# Side-chain replacements in a minibinder against a DUF4178 protein

The starting design is a 65-residue minibinder modelled against a DUF4178 domain-containing protein from Bacillota, whose sequence here may represent a single domain.

Target sequence: MLKTMECRDKKPMKVEFDVYTPINIEFGNWDISEDKTVYWRTGDFKKSLIEIGFAQKTGEIRSITLTLCENVYKSKEWNIENIEPIKGVPVLSIDRQQNETYIDEKGILNVYITDKTVYIQFSALEIESLIENNHVLFCLDCDDNICGVIINDVGDNEINILEQALK

Starting design: MMTLSELLDLAGLDPPIYSSIKREGKQKGEFPALIEVLRDDEPSVDERLDALYAVAEKYGIEPEQ

The binder's N-terminus, helix 1 and helix 3 gather around the target's loop residue Tyr20. Helix 2 lies across the target's strands, with binder Pro15 and Pro16 against target Phe45, and binder Ser19 and Arg23 reaching target Glu51. Binder Asp14, Lys26 and Arg39 form salt bridges with target Lys46, Glu26 and Asp18, respectively.

All structures and outcomes here come from computed predictions rather than measurements. Each variant is made from the best design so far and compared with it.

## 1. Positions 19 and 20

Replacing binder serine 19 with isoleucine and serine 20 with histidine sharply decreases predicted affinity. In helix 2, Ser19 hydrogen-bonds to target Arg41 and Glu51, while Ser20 only grazes the target. Isoleucine cannot make those bonds, and both new side chains are bulkier. The variant has no reliable modelled placement, however, so its contacts cannot be read. It is set aside.

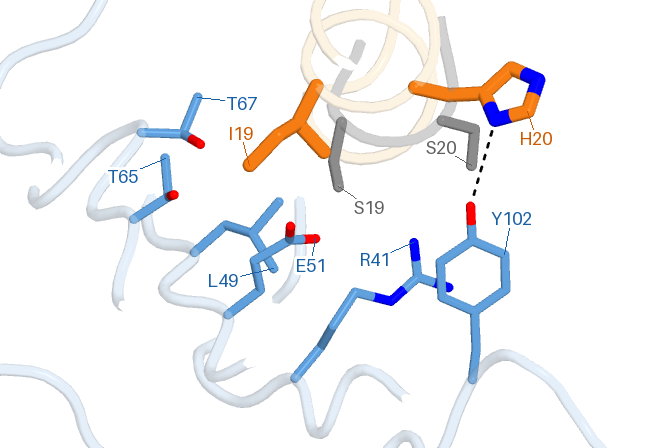
Serine 19 to isoleucine and serine 20 to histidine near target Arg41 and Glu51, with old side chains gray, new ones orange and target residues blue. The close-ups each come from a single predicted structure, whose polar contacts are dashed; the text goes by what most predictions agree on, which may be fewer bonds.

## 2. Positions 18 and 23

With tyrosine 18 to phenylalanine and arginine 23 to histidine, both in helix 2, predicted affinity is essentially unchanged. Phe18 still rests on target Thr67 but loses the hydrogen bond to target Tyr20's backbone. His23 replaces arginine's salt bridge to target Glu51 with hydrogen bonds to Glu51 and target Tyr39. Binder Lys22 now pairs with Glu51, perhaps compensating. The starting design stays.

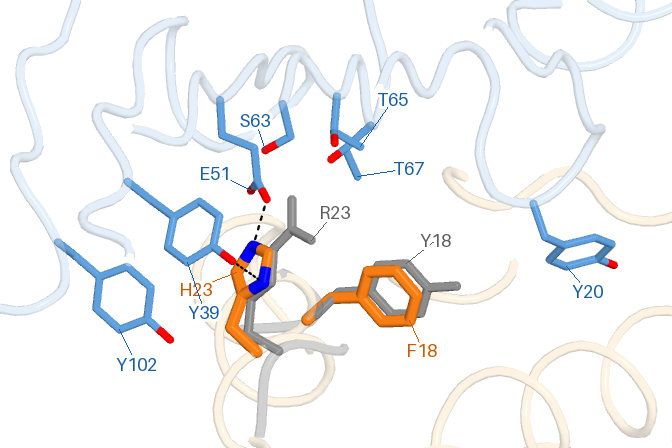
Tyrosine 18 to phenylalanine and arginine 23 to histidine, with target Tyr20, Tyr39, Glu51 and Thr67.

## 3. Positions 2 and 35

The variant with methionine 2 to leucine and isoleucine 35 to valine is predicted to bind more tightly. Leu2, in the N-terminal loop, keeps the backbone hydrogen bond to target Tyr20. In helix 3, Val35 settles against Tyr20, which isoleucine only brushed. Binder Leu7 also reaches Tyr20, and binder Leu4 shifts from target Thr67 to Pro22 and Leu68. This hydrophobic packing may outweigh the loss of hydrogen bonds to target Arg41. Neither replacement can be credited alone, and both are carried forward.

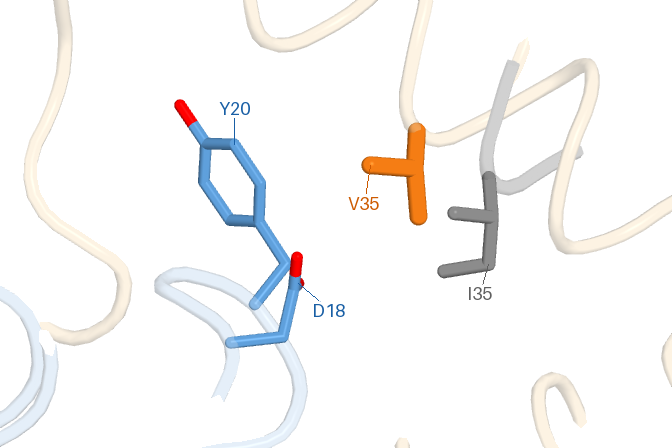
Isoleucine 35 to valine, with target Asp18 and Tyr20.

## 4. Position 22

Changing lysine 22 to glutamine in helix 2 decreases predicted affinity. Lysine leans on target Thr21, whereas glutamine hydrogen-bonds to it. Meanwhile, binder Arg23 trades hydrogen bonds with target Tyr39 and Tyr102 for one with Thr65, and binder Leu4 leaves target Pro22. The new bonds apparently do not make up for these losses and the missing positive charge. Lysine stays.

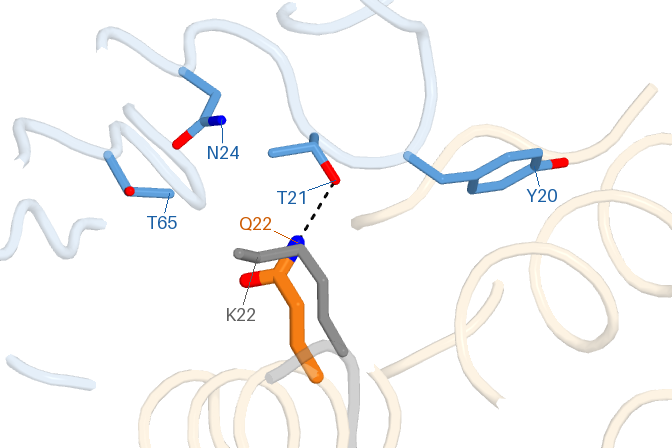
Lysine 22 to glutamine, with target Thr21 and Asn24.

## 5. Position 7

Predicted affinity is much lower with leucine 7 to isoleucine in helix 1. Both side chains touch target Tyr20, but in the variant binder Val35 loses that contact and binder Leu4 slips from target Pro22 to Thr67. Isoleucine branches closer to the backbone, which may unsettle its neighbours despite its similar hydrophobicity. Leucine is retained.

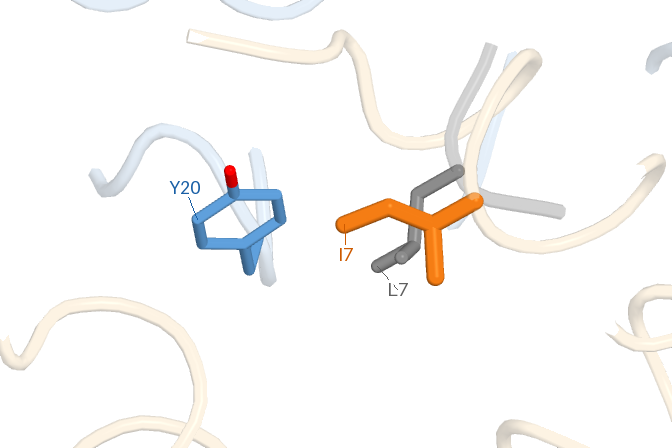
Leucine 7 to isoleucine, with target Tyr20.

## 6. Position 19

Replacing serine 19 with alanine lowers predicted affinity. Serine's hydroxyl donates a hydrogen bond to target Glu51, while alanine makes only glancing contact there. With no other contact changes, the hydroxyl itself seems useful as a partner for the carboxylate. Serine stays.

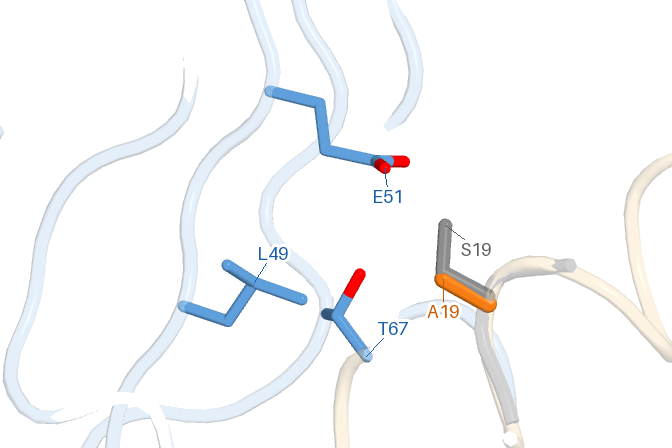
Serine 19 to alanine, with target Leu49, Glu51 and Thr67.

## 7. Position 39

With arginine 39 to glutamine in helix 3, the binder is predicted to bind more weakly. Neutral glutamine gives up the salt bridge to target Asp18 and lies against target Tyr20, while binder Val35 loses its contact with that residue. The result suggests that positive charge matters here. The replacement is dropped.

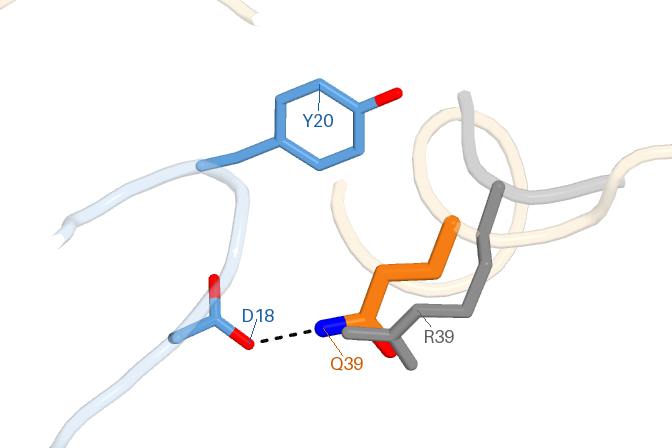
Arginine 39 to glutamine, with target Asp18 and Tyr20.

## 8. Positions 14 and 15

Together, aspartate 14 to glutamate and proline 15 to valine greatly decrease predicted affinity. Asp14, in the loop before helix 2, forms a salt bridge with target Lys46. Glutamate keeps the charge but finds no stable partner. Val15 loses proline's contact with target Phe45 and adds target Lys47, Thr67 and Leu68, yet binder Leu4, Pro16 and Lys22 all lose packing. Valine may crowd the site, though the two effects cannot be separated. Neither is kept.

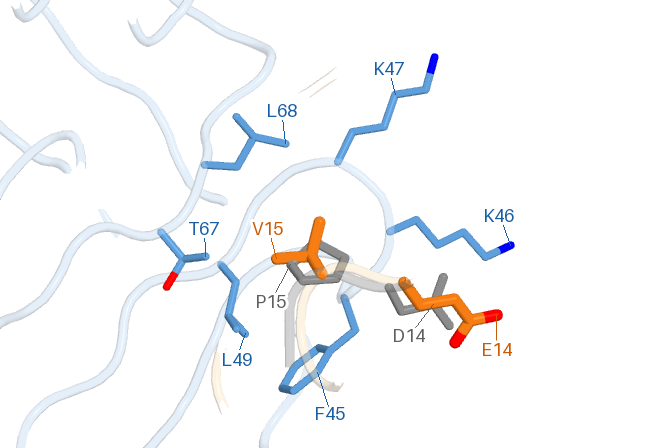
Aspartate 14 to glutamate and proline 15 to valine, with target Phe45, Lys46 and Leu49.

## 9. Positions 5 and 23

Serine 5 to methionine with arginine 23 to methionine gives lower predicted affinity. Met5 in helix 1 rests on target Leu68, which serine hardly reaches. Met23 lies against target Tyr39 and Tyr102 but forfeits arginine's hydrogen bonds to them and its salt bridge to target Glu51. Binder Asp14 also leaves target Lys46. These losses may outweigh the added packing and renewed bonds to target Arg41. The pair is set aside.

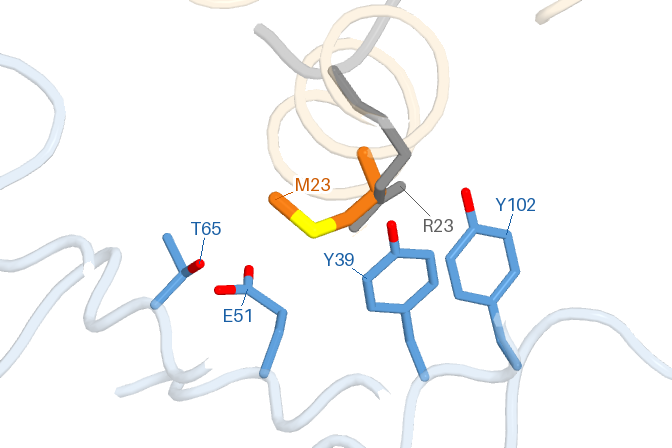
Arginine 23 to methionine, with target Tyr39, Glu51 and Tyr102.

## 10. Position 22

Changing lysine 22 to asparagine makes predicted affinity fall steeply. Like glutamine, asparagine hydrogen-bonds to target Thr21. However, binder Leu4 loses target Pro22 and Leu68, and binder Leu7 loses target Tyr20. The shorter, neutral side chain may favor a placement that loosens helix 1. Lysine remains.

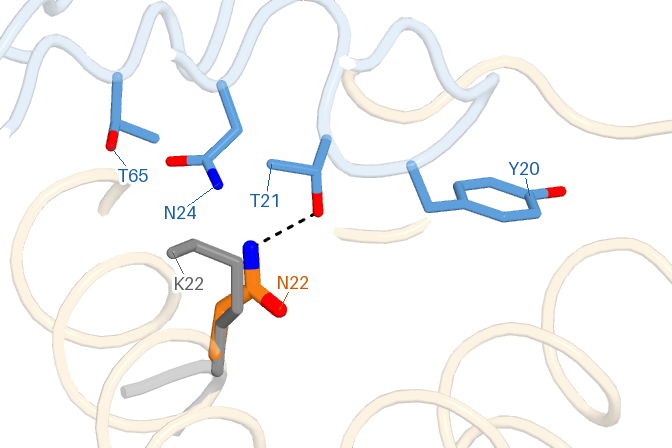
Lysine 22 to asparagine, with target Tyr20, Thr21 and Asn24.

## 11. Position 39

With arginine 39 to lysine, predicted affinity increases greatly. Lysine preserves the salt bridge to target Asp18 and adds packing against target Val19 and Tyr20. Its slim hydrocarbon chain probably fits along the loop while its charged tip reaches the aspartate, whereas glutamine supplies packing without charge. Lys39 joins the best design so far.

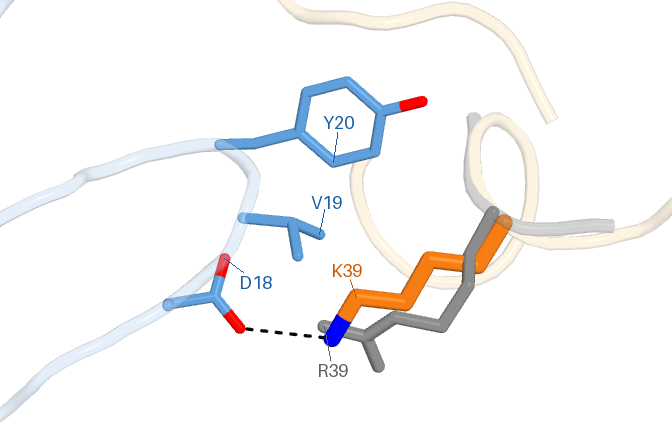
Arginine 39 to lysine, with target Asp18, Val19 and Tyr20.

## 12. Positions 15 and 22

Combining proline 15 to alanine with lysine 22 to arginine increases predicted affinity. Unlike proline, alanine has a backbone NH, and Ala15 forms a backbone-to-backbone hydrogen bond with target Lys46. It keeps contact with target Leu49 while giving up Phe45 and Leu68. Arg22 still rests on target Thr21 and adds hydrogen bonds to Thr21 and Asn24. Binder Lys26 also regains its salt bridge to target Glu26. Either replacement could be responsible, and both are carried forward.

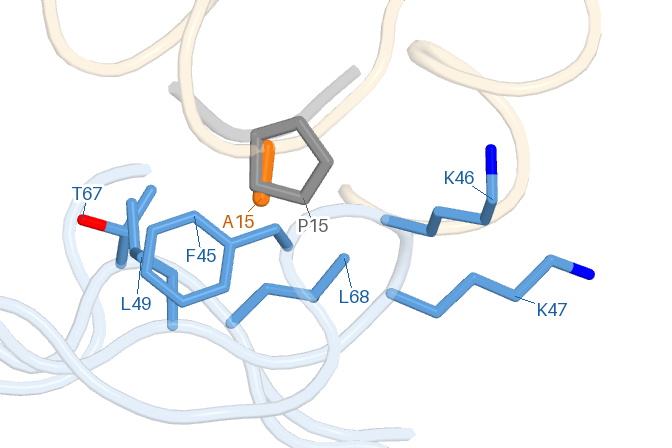
Proline 15 to alanine, with target Phe45, Lys46 and Leu49.

## 13. Positions 4 and 7

The variant with leucine 4 to phenylalanine and leucine 7 to serine is predicted to bind far more weakly. Both helix 1 leucines contact target Tyr20, and Leu4 also meets target Pro22 and Leu68. A bulky ring and a small polar residue may fit this hydrophobic patch poorly, but the modelled complex is too uncertain to show how. Both leucines stay.

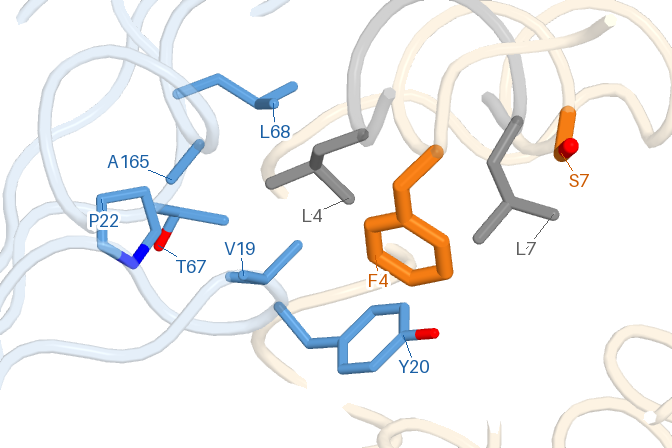
Leucine 4 to phenylalanine and leucine 7 to serine, with target Tyr20, Pro22 and Leu68.

## 14. Positions 4 and 38

Predicted affinity drops sharply with leucine 4 to methionine and leucine 38 to isoleucine. Leu38 in helix 3 both packs against target Tyr20 and hydrogen-bonds to it through the binder's backbone. The replacements preserve hydrophobicity, so shape may be the problem, although no dependable binding arrangement emerges to explain the result. Neither is adopted.

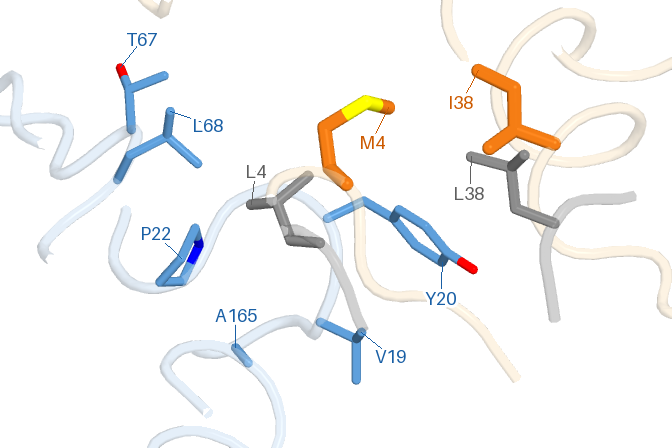
Leucine 4 to methionine and leucine 38 to isoleucine, with target Tyr20, Pro22 and Leu68.

## 15. Positions 5 and 22

Serine 5 to threonine with arginine 22 to leucine greatly lowers predicted affinity. Thr5, like serine, only skims the target. Leu22 cannot make arginine's hydrogen bonds to target Thr21 and Asn24 and scarcely reaches the surface. Binder Arg23 also loses its bonds to target Tyr39 and Tyr102. The contacts point toward position 22 without isolating it, and the pair is dropped.

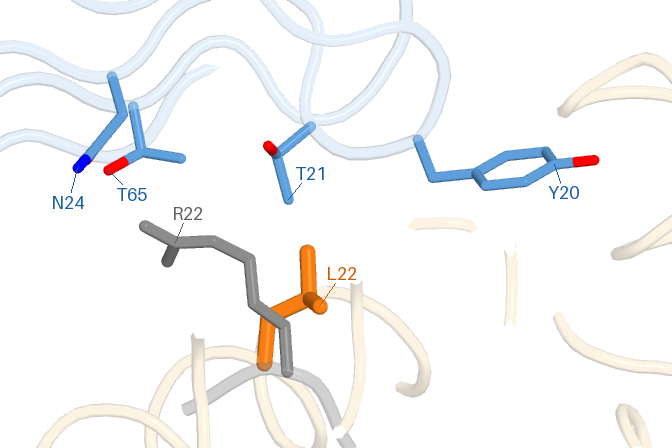
Arginine 22 to leucine, with target Thr21 and Asn24.

## 16. Positions 14 and 15

With aspartate 14 to serine and alanine 15 to valine, predicted affinity is far lower. Ser14 loses the salt bridge to target Lys46, and Val15 lacks alanine's backbone bond to it. Valine again touches a broader patch while binder Leu4 and Pro16 lose packing. This fits crowding, but both valine variants also remove Asp14, so the cause remains open. Aspartate and alanine stay.

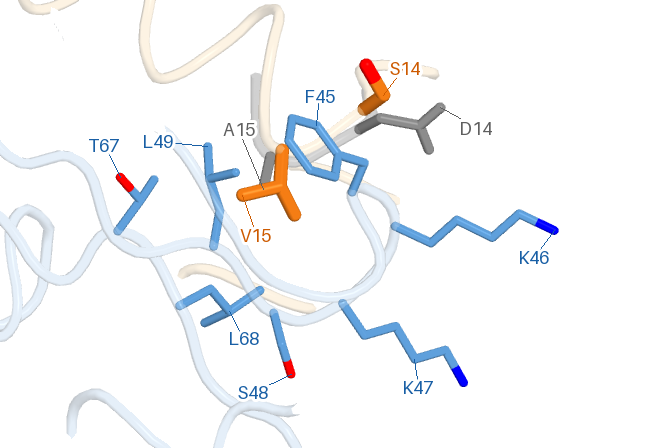
Aspartate 14 to serine and alanine 15 to valine, with target Phe45, Lys46 and Leu49.

## 17. Positions 18 and 35

Replacing tyrosine 18 with methionine and valine 35 with serine causes a large decrease in predicted affinity. Met18 rests on target Thr67 but lacks the hydrogen bond to target Tyr20's backbone. Ser35 still touches Tyr20 and gains a hydrogen bond to target Asp18, while binder Met1 and Leu2 lose their hold on the Tyr20 loop. Since Phe18 was tolerated in an earlier pair, losing the aromatic ring or hydrophobic Val35 may matter more than losing the hydroxyl. Neither replacement is kept.

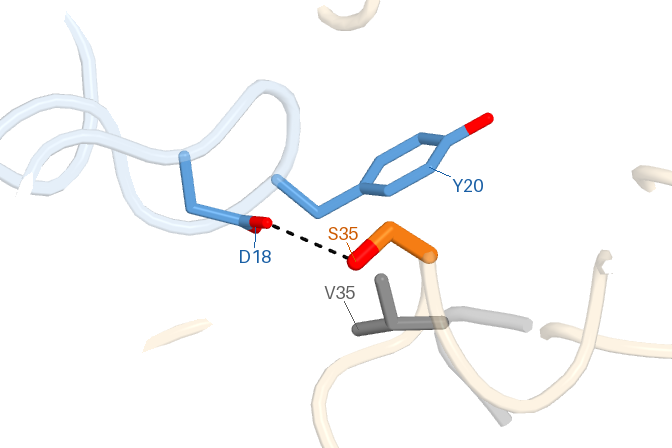
Valine 35 to serine, with target Asp18 and Tyr20.

## 18. Positions 3 and 23

Threonine 3 to asparagine with arginine 23 to tyrosine decreases predicted affinity. Thr3 in the N-terminal loop hardly meets the target, whereas Asn3 hydrogen-bonds to target Lys167's backbone. Tyr23 only brushes target Tyr39, losing arginine's polar network. Binder Arg22 switches from target Thr21 and Asn24 to Glu51 and Thr67, and binder Lys26 loses its salt bridge. Covering Glu51 apparently comes at the expense of other contacts. The pair is set aside.

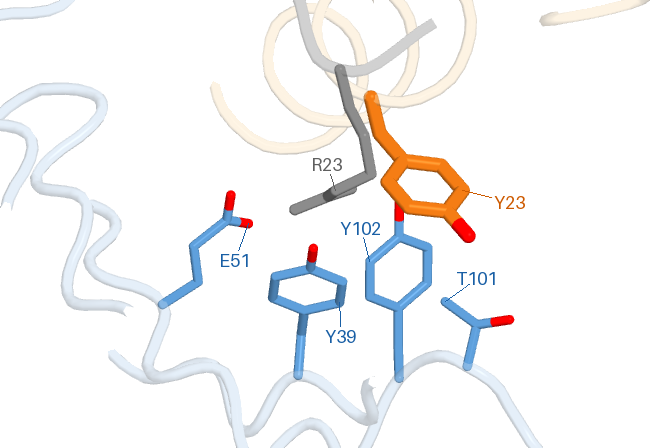
Arginine 23 to tyrosine, with target Tyr39, Glu51 and Tyr102.

## The final design

The best design overall comes from variant 12. It carries methionine 2 to leucine, proline 15 to alanine, lysine 22 to arginine, isoleucine 35 to valine and arginine 39 to lysine. Its interface is modelled with confidence, and its predicted affinity is much higher than the starting design's.

Final design: MLTLSELLDLAGLDAPIYSSIRREGKQKGEFPALVEVLKDDEPSVDERLDALYAVAEKYGIEPEQ

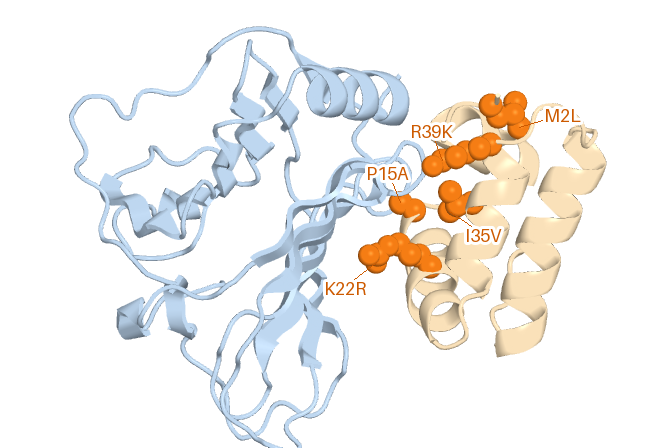
The final complex, with the target pale blue, the binder pale orange and side chains that differ from the start as orange spheres.

## What this target wants

The predictions favor a close hydrophobic fit around target Tyr20, supplied by binder Leu4, Leu7, Val35 and Leu38, with an aromatic residue at binder position 18. Beside this cluster, binder Lys39 combines packing with a salt bridge to target Asp18.

Along helix 2, they favor a small hydroxyl at position 19 facing target Glu51 and a long, positive side chain at 22 for target Thr21 and Asn24. Position 23 appears to need a polar partner for target Glu51 and Tyr39, such as arginine or possibly histidine. At target Lys46, the favored combination is binder Asp14 with a small Ala15 that offers a backbone hydrogen bond, though these preferences rest on paired replacements.

The predictions argue against neutral residues at binder positions 22 and 39, and against reshaping the leucines around target Tyr20, even conservatively. They also discourage adding a local contact at the cost of the packing and polar bonds that neighbouring residues already provide.